# Binder changes at the surface of a Streptomyces peptidase

The target is a peptidase from an unclassified Streptomyces.

Target sequence: MTVKRYPVAPGVRLNVRSGPGTRYGIVKVLPEGVSVPVNCQTPGTWVTGTYGTTNIWDNIGNGEYVSDAYVKTGSDGYVTVRCA

Starting binder sequence: MKIKLKDYKKYYEFKDKDKKTALVAFKELYKDGKPKWALYIDNTGKEFSPETELTDVEFFDIPETGINELKKNGYKLIKKKI

Predicted structure:
Amino acid sequence: MTVKRYPVAPGVRLNVRSGPGTRYGIVKVLPEGVSVPVNCQTPGTWVTGTYGTTNIWDNIGNGEYVSDAYVKTGSDGYVTVRCA
Amino acid sequence: MKIKLKDYKKYYEFKDKDKKTALVAFKELYKDGKPKWALYIDNTGKEFSPETELTDVEFFDIPETGINELKKNGYKLIKKKI
Repeated sequence: MTVKRYPVAPGVRLNVRSGPGTRYGIVKVLPEGVSVPVNCQTPGTWVTGTYGTTNIWDNIGNGEYVSDAYVKTGSDGYVTVRCA
Repeated sequence: MKIKLKDYKKYYEFKDKDKKTALVAFKELYKDGKPKWALYIDNTGKEFSPETELTDVEFFDIPETGINELKKNGYKLIKKKI
């Protein structure tokens, strides 16, 4: 039952949004060099980032979502459960 | 690798009545050889500067897609760099 943590792309201060999309409000910005817990994943806005182009968004906390395009999961697809 | 506003050749800057800000910015992206336009929305009301990081953007082939989306949502053009 351990939530896996994954590093955010090097040198990136990644926006954390209130939902799975770039039109949701930014609730905080992650500092460089952090890893995030990925609690669940859900489709949202397509983003092109460090690790490719994807519509996958990672829930990292209550009301906290980041684009998977900047999270080094080692996979282009889903690596954990879909968000409810 | 960061992509900053200064790395975009042209952009339109918008603001809505609630002080949310947005950009429609042109960056030539060579992954598929086509120029791309980025839509970036920042609800914090922070002014954009050349050092602003545009990390999670939505890309379109033409600027009208982003511009029309912003106008539909009450944004007005406040600045442009052509």

All structures and binding effects described here are computed predictions; none is measured.

## Acidic residues facing target Arg17 and Arg23

Design 1 applies Lys2Tyr/Lys31His/Asp56Ser/Glu69Gln to the starting binder, and predicted binding moves sharply downward. In the parent, meaning the best design so far, binder Asp56 forms a salt bridge with target Arg17 and a hydrogen bond with Asn15, while binder Glu69 pairs with target Arg23. The variant has no reliable bound structure, so its contacts are unknown. Neutralizing both acids plausibly contributes, and the starting binder remains the parent.

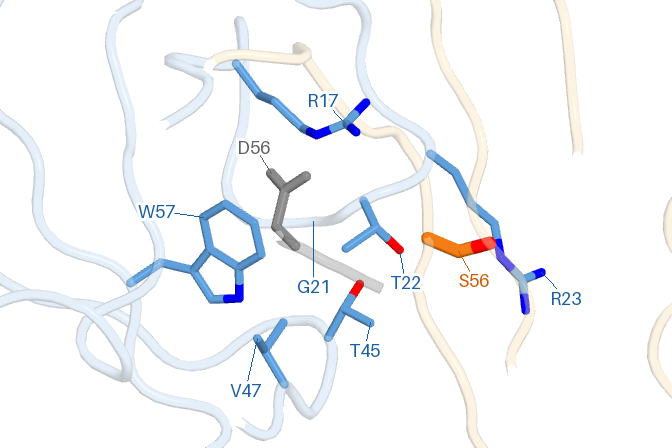
Asp56Ser overlaid on the parent's pose, with the old side chain gray, the new one orange and target residues, including Arg17, Thr22 and Val47, blue. Dashes in these pictures mark polar contacts in a single prediction; the text goes by what most predictions agree on, which may be fewer bonds.

Design 2, Lys31Asn/Glu69Gln, has a predicted affinity far below the parent's. Binder Lys31 originally rests against target Thr48. Glutamine keeps the shape of binder Glu69 but lacks the charge that complements target Arg23. The variant cannot be placed with confidence, and either change could be responsible.

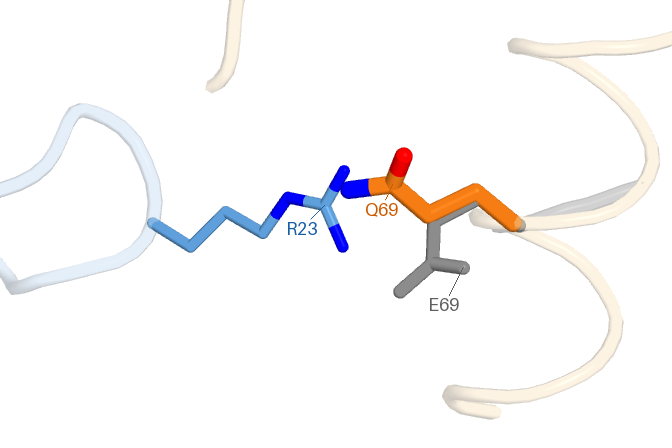
Glu69Gln beside target Arg23, overlaid on the parent's pose.

In design 3, Val57Tyr/Glu58Tyr/Glu69Asp, interaction with the target is expected to be strongly disfavoured. In the parent, Glu58 on strand 4 and Glu69 on the helix both form salt bridges with target Arg23, while binder Val57 only grazes the target. The new arrangement is uncertain, but removing one acid and shortening the other may leave that arginine poorly paired.

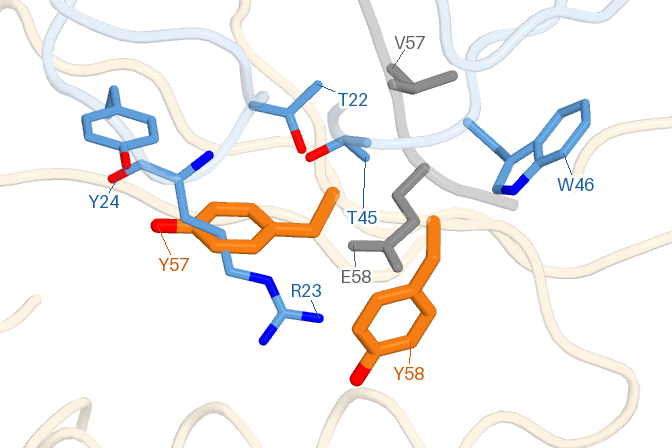
Val57Tyr/Glu58Tyr on the parent's pose, near target Thr22, Arg23, Thr45 and Trp46.

Design 4, Glu58Asp/Phe60Leu, sends predicted binding steeply downward. The parent's Glu58 contacts target Thr45 as well as Arg23, whereas its Phe60 only brushes that arginine. Aspartate keeps the charge but is one methylene shorter, so reach may matter. No dependable complex emerges, and loss of the aromatic ring could also contribute.

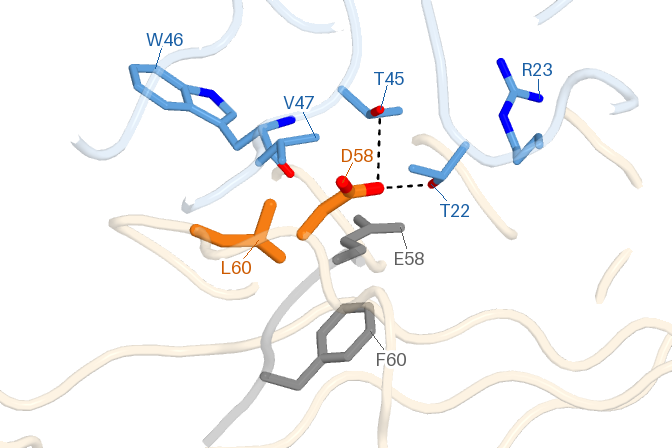
Glu58Asp/Phe60Leu with target Arg23, Thr45 and their neighbours.

Design 5 carries Lys2Met/Leu39Trp/Glu58Met/Phe59Leu, and its modelled affinity sinks far below the parent's. Methionine cannot reproduce the salt bridge from binder Glu58 to target Arg23, and tryptophan adds bulk where binder Leu39 just reaches the same arginine. Lost attraction and crowding are both possible, although the variant's position is unresolved.

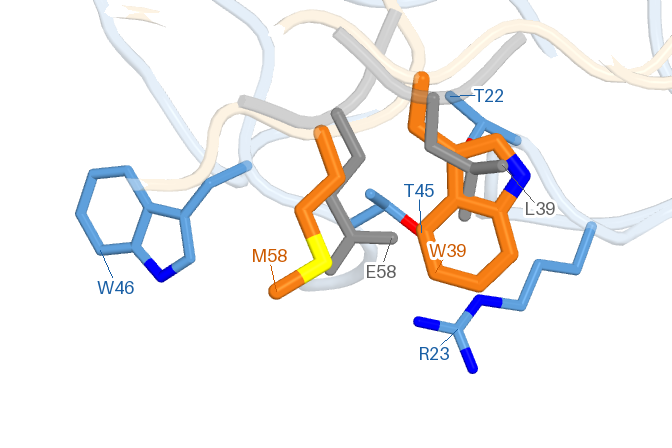
Glu58Met and Leu39Trp on the parent's pose, near target Arg23 and Thr45.

In design 6, Ile41Met/Glu53Asp/Glu58Asp/Phe59Trp, the interaction is predicted to be heavily disfavoured. The parent's Glu53 and Glu58 pair with target Arg13 and Arg23, respectively, and its Ile41 lies against Arg23. Shortening both acids may pull their charges out of range, but there is no trustworthy geometry to confirm this.

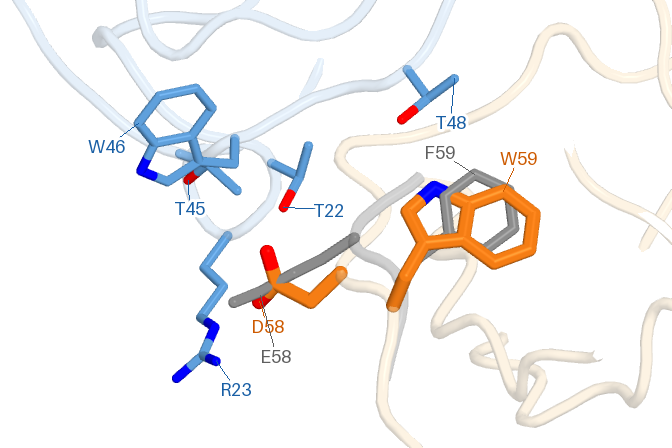
Glu58Asp/Phe59Trp on the parent's pose, with target Arg23, Thr45 and Thr48.

Design 7, Glu58Leu/Phe59Trp/Glu69Trp, shows a large drop in computed binding. Both of the binder's acidic partners for target Arg23 become hydrophobic, and a larger ring replaces binder Phe59, which has no persistent target contact. No clear binding mode is found, possibly because the arginine loses its countercharges. The starting binder is still the parent.

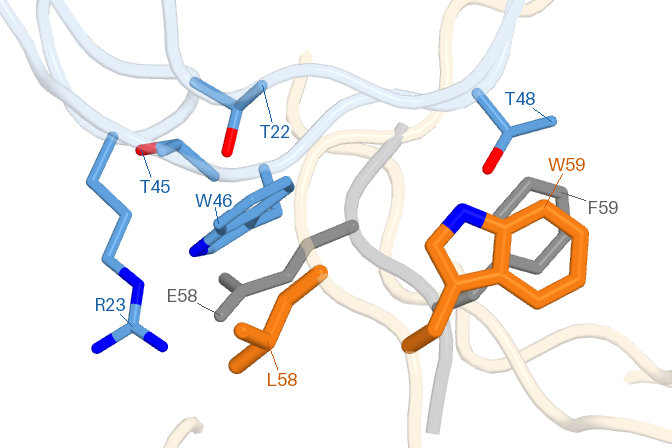
Glu58Leu/Phe59Trp on the parent's pose, near target Arg23, Thr45 and Thr48.

## Loops and strand 3 along target Gly11 to Ile26

Design 8 introduces Lys2Leu/Asn43Asp/Thr44Arg, and its predicted affinity rises above the parent's. Binder Lys2 forms a salt bridge with target Glu32 but also sits near the like charge of target Arg13. Leucine gives up both the attraction and the repulsion, settling against target Gly11 and Val12. In another binder loop, Asp43 keeps the contact with target Gly25 and the hydrogen bond to the Ile26 backbone. Packing against Ile26 passes from binder position 43 to Arg44, which reaches a surface that threonine does not steadily contact. Charge relief and the new packing may both help, though neither is isolated. This design becomes the parent.

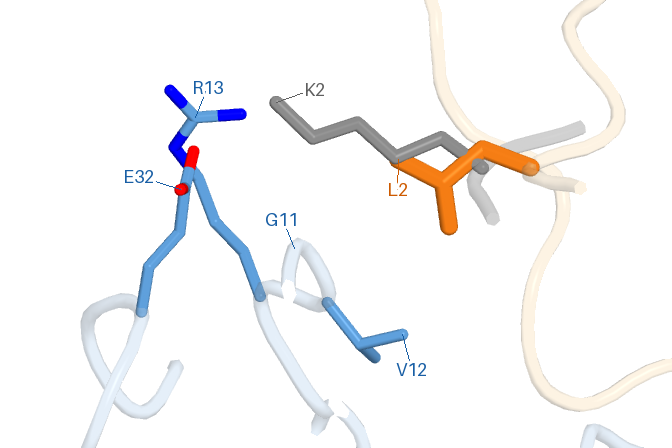
Lys2Leu with target Gly11, Val12, Arg13 and Glu32.

In design 9, Leu2Lys/Leu29Ser/Arg44Asp/Thr55Ala, association is expected to be strongly disfavoured. The changes restore a positive charge at the position near target Arg13, shorten the side chain that meets target Ile26, and trim binder Thr55, which lies against target Tyr70. Binder Leu29 has no lasting target contact. With the new complex poorly defined, any of these could contribute.

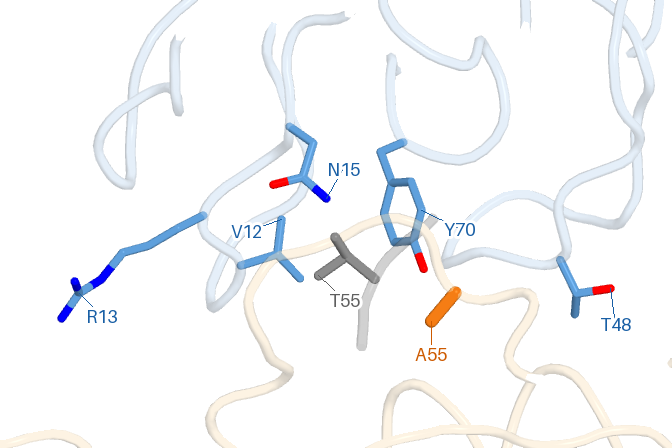
Thr55Ala with target Asn15, Tyr70 and nearby residues.

Design 10, Leu2Lys/Arg44Thr/Thr55Ala, moves predicted binding sharply downward. It reverses the changes that meet target Val12 and Ile26, and it gives no reliable placement. Alanine could retain the backbone hydrogen bond from binder position 55 to target Tyr70, but offers less packing surface. The retained binder Asp43 appears insufficient to preserve the gain in this background.

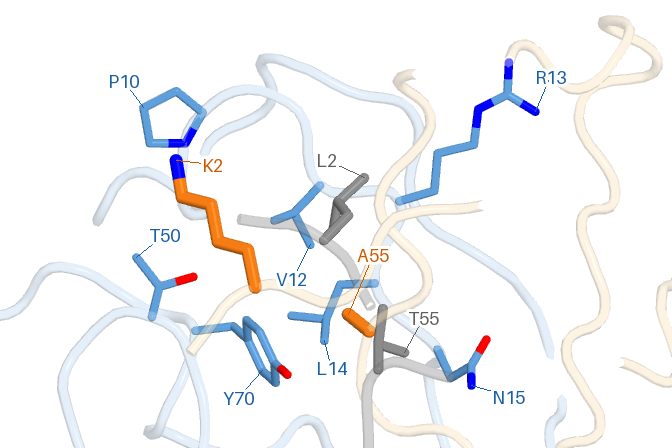
Thr55Ala and Leu2Lys near target Val12, Arg13, Asn15 and Tyr70.

Design 11, Ile41Pro/Glu58Ala, falls far below the parent in computed affinity. Binder Ile41, on strand 3, hydrogen-bonds to target Arg17 through its backbone. Proline lacks an amide hydrogen and often distorts strands, while alanine at binder position 58 removes a charged partner of target Arg23. Either could explain why no settled complex is predicted.

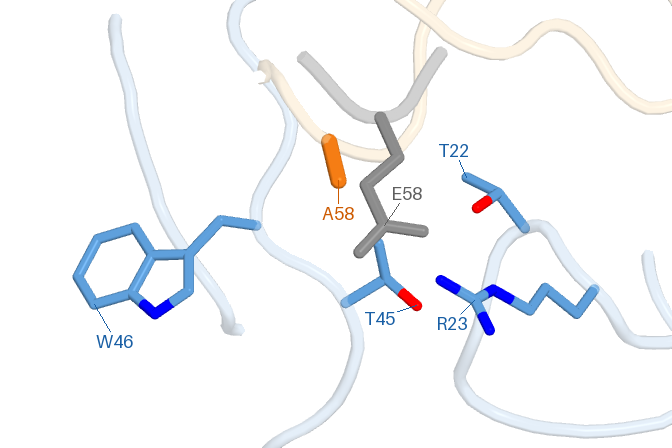
Glu58Ala on the parent's pose, beside target Arg23 and Thr45.

In design 12, Tyr30Gln/Leu39Met/Ile41Arg/Asp56His, the modelled interaction is heavily disfavoured. Binder Tyr30 and Leu39 make little or no target contact in the parent. The other changes put a positive charge at a position facing target Arg23 and remove the acid paired with target Arg17. An electrostatic mismatch is plausible, although the new contacts cannot be assigned.

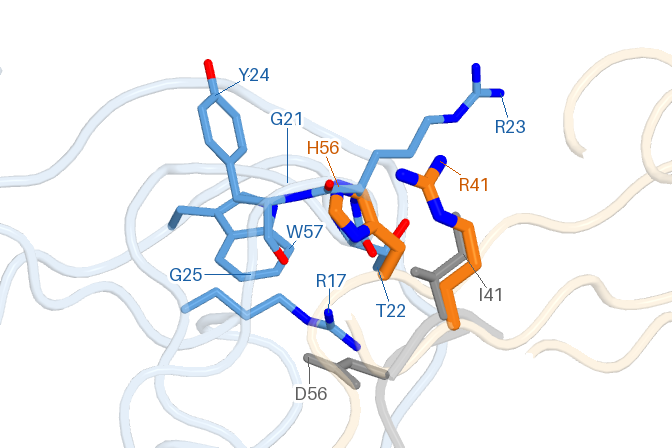
Asp56His and Ile41Arg on the parent's pose, near target Arg17, Thr22 and Arg23.

Design 13, Leu2Gly/Arg44Pro/Glu53Arg, takes predicted binding steeply downward. Glycine has no side chain to lay against target Val12, and proline lacks arginine's reach toward target Ile26. Reversing the charge of binder Glu53 could also turn its attraction to target Arg13 into repulsion. The bound orientation is uncertain, and design 8 remains the parent.

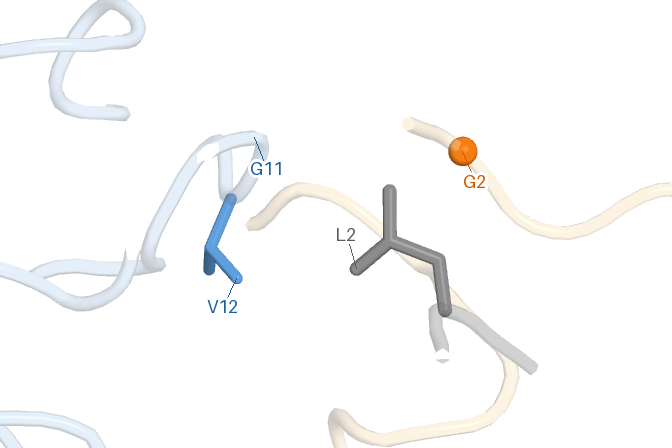
Leu2Gly on the parent's pose, with target Gly11 and Val12.

## Contacts around target Thr48 and the Arg23 loop

Design 14 carries Phe59Leu/Thr65Glu, and its expected affinity climbs above the parent's. Binder position 59 only skims target Thr48 with either side chain, and helix position 65 has no persistent target contact before or after. Elsewhere, binder Lys31 gains packing against target Thr48, while binder Thr55 loses its packing against target Tyr70. These contacts do not clearly explain the improvement. Both changes carry forward into the new parent.

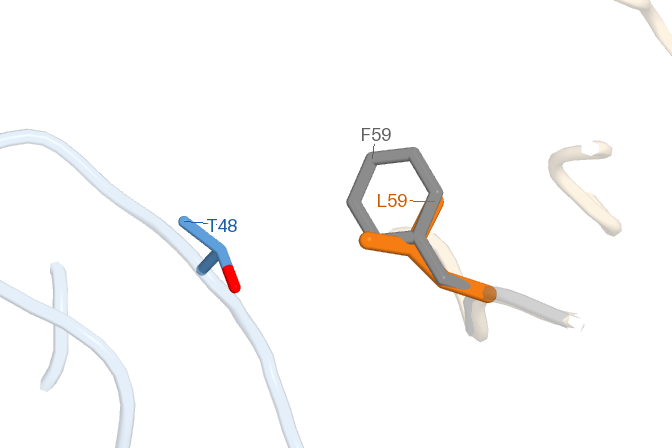
Phe59Leu beside target Thr48.

In design 15, Lys31Glu/Asp43Leu/Glu58Gln/Glu69Lys, the interaction is predicted to be strongly disfavoured. The parent's Lys31 hydrogen-bonds to target Tyr70 and the Thr48 backbone, and glutamate cannot replace lysine as a donor. Target Arg23 has one acidic partner neutralized and the other reversed, while the binder loop facing target Gly25 loses a polar side chain. No credible complex results, perhaps because these mismatches accumulate.

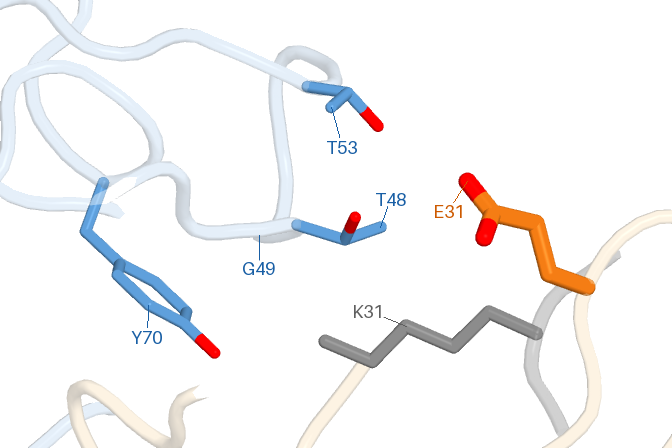
Lys31Glu on the parent's pose, near target Thr48 and Tyr70.

Design 16, Asp43Ser/Val57Ala, produces a large fall in modelled binding. Binder Ser43 only grazes target Gly25 and Ile26, and the hydrogen bond to the Ile26 backbone disappears. Binder Ala57 retains a faint contact with target Val47 but no longer reaches Thr22 or Trp46. Binder Thr55 regains packing against target Tyr70 while losing a hydrogen bond to Asn15. The smaller side chains appear to loosen the fit at both loops.

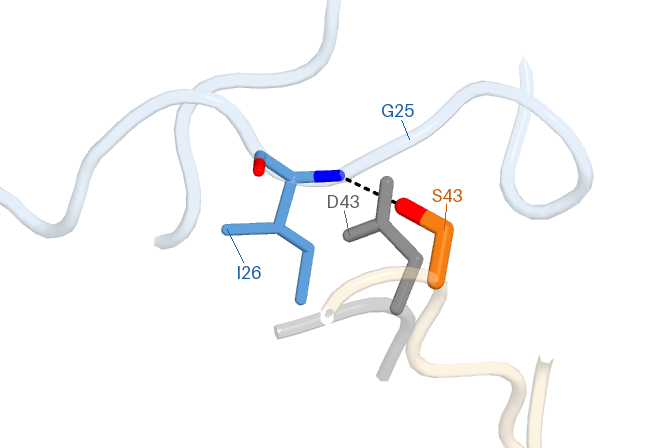
Asp43Ser with target Gly25 and Ile26.

Design 17, Ile41Arg/Leu59Ala, has a predicted affinity far below that of the parent, still design 14. As in design 12, arginine replaces a hydrophobic binder residue lying against target Arg23, so repulsion is a reasonable inference. Alanine may also forfeit the light contact with target Thr48. The complex is too uncertain to distinguish these effects.

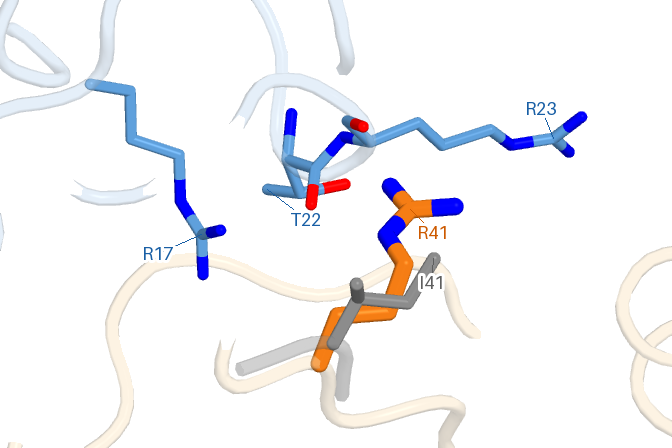
Ile41Arg on the parent's pose, with target Arg17, Thr22 and Arg23.

In design 18, Met1Ser/Lys27Met/Tyr30Pro/Ile41Leu, interaction with the target is expected to be favoured relative to the parent. Binder Leu41 preserves both the backbone hydrogen bond to target Arg17 and the packing against Arg23, whose hydrocarbon stem can accommodate an aliphatic neighbour. The slight contact of binder position 1 shifts from target Thr50 to Gly11, and binder position 27 stays off the interface. Binder Pro30 loses a marginal contact with target Thr48, and binder Lys31 no longer rests on that residue. The contacts offer no clear cause for the gain. All four changes are kept.

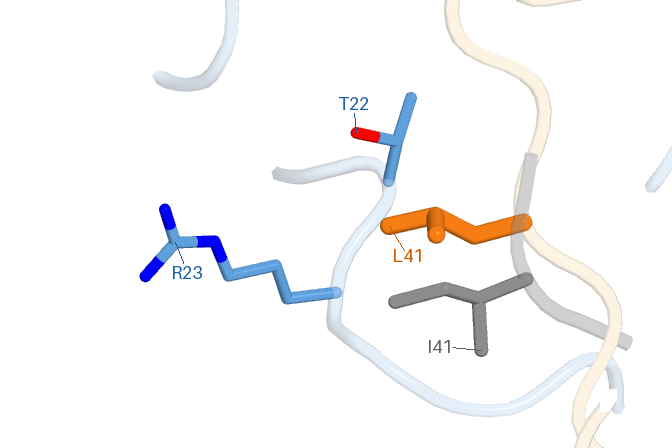
Ile41Leu beside target Thr22 and Arg23.

## The whole interface

Design 18 is the best overall, with a confidently modelled interface and predicted binding far better than the starting binder's. It combines Lys2Leu/Asn43Asp/Thr44Arg, Phe59Leu/Thr65Glu and Met1Ser/Lys27Met/Tyr30Pro/Ile41Leu.

Final binder sequence: SLIKLKDYKKYYEFKDKDKKTALVAFMELPKDGKPKWALYLDDRGKEFSPETELTDVELFDIPEEGINELKKNGYKLIKKKI

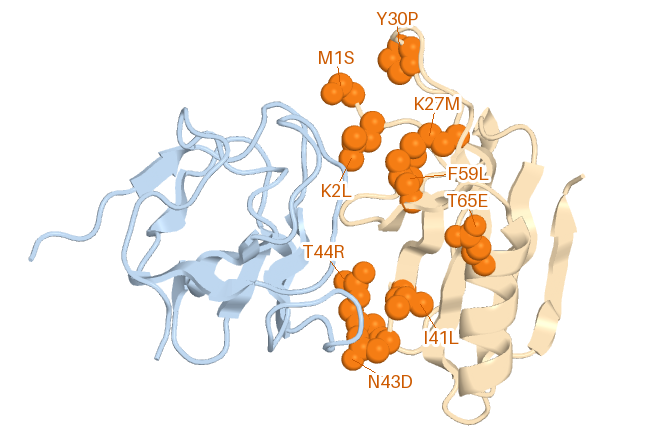
The final complex, with the target pale blue, the binder pale orange and side chains that differ from the start shown as orange spheres.

Because every design combines changes, preferences at single positions are inferences. The predictions favour a binder that meets the target's arginines with acids: Asp56 for target Arg17, and Glu69 for target Arg23. They also favour keeping binder Glu58. Every design replacing it fares much worse, even with aspartate, although in the final complex it retains only its contact with target Thr45.

On binder strand 3, the predictions favour leucine or isoleucine at position 41, with the side chain against target Arg23 and the backbone bonded to target Arg17. Binder Tyr40, Thr55 and Asp56 supply hydrogen bonds to target Asn15, and the Thr55 backbone bonds to target Tyr70. Around target Ile26, the favoured loop uses binder Asp42 and Arg44 for packing and Asp43 for a hydrogen bond to the target backbone. Leucines at binder positions 2 and 59 provide nonpolar contacts with target Val12 and Thr48, respectively.

The predictions disfavour combinations that place positive charge beside target Arg13 or Arg23, neutralize or shorten the binder's interface acids, put proline at binder position 41, or shrink the loop side chains that reach the target.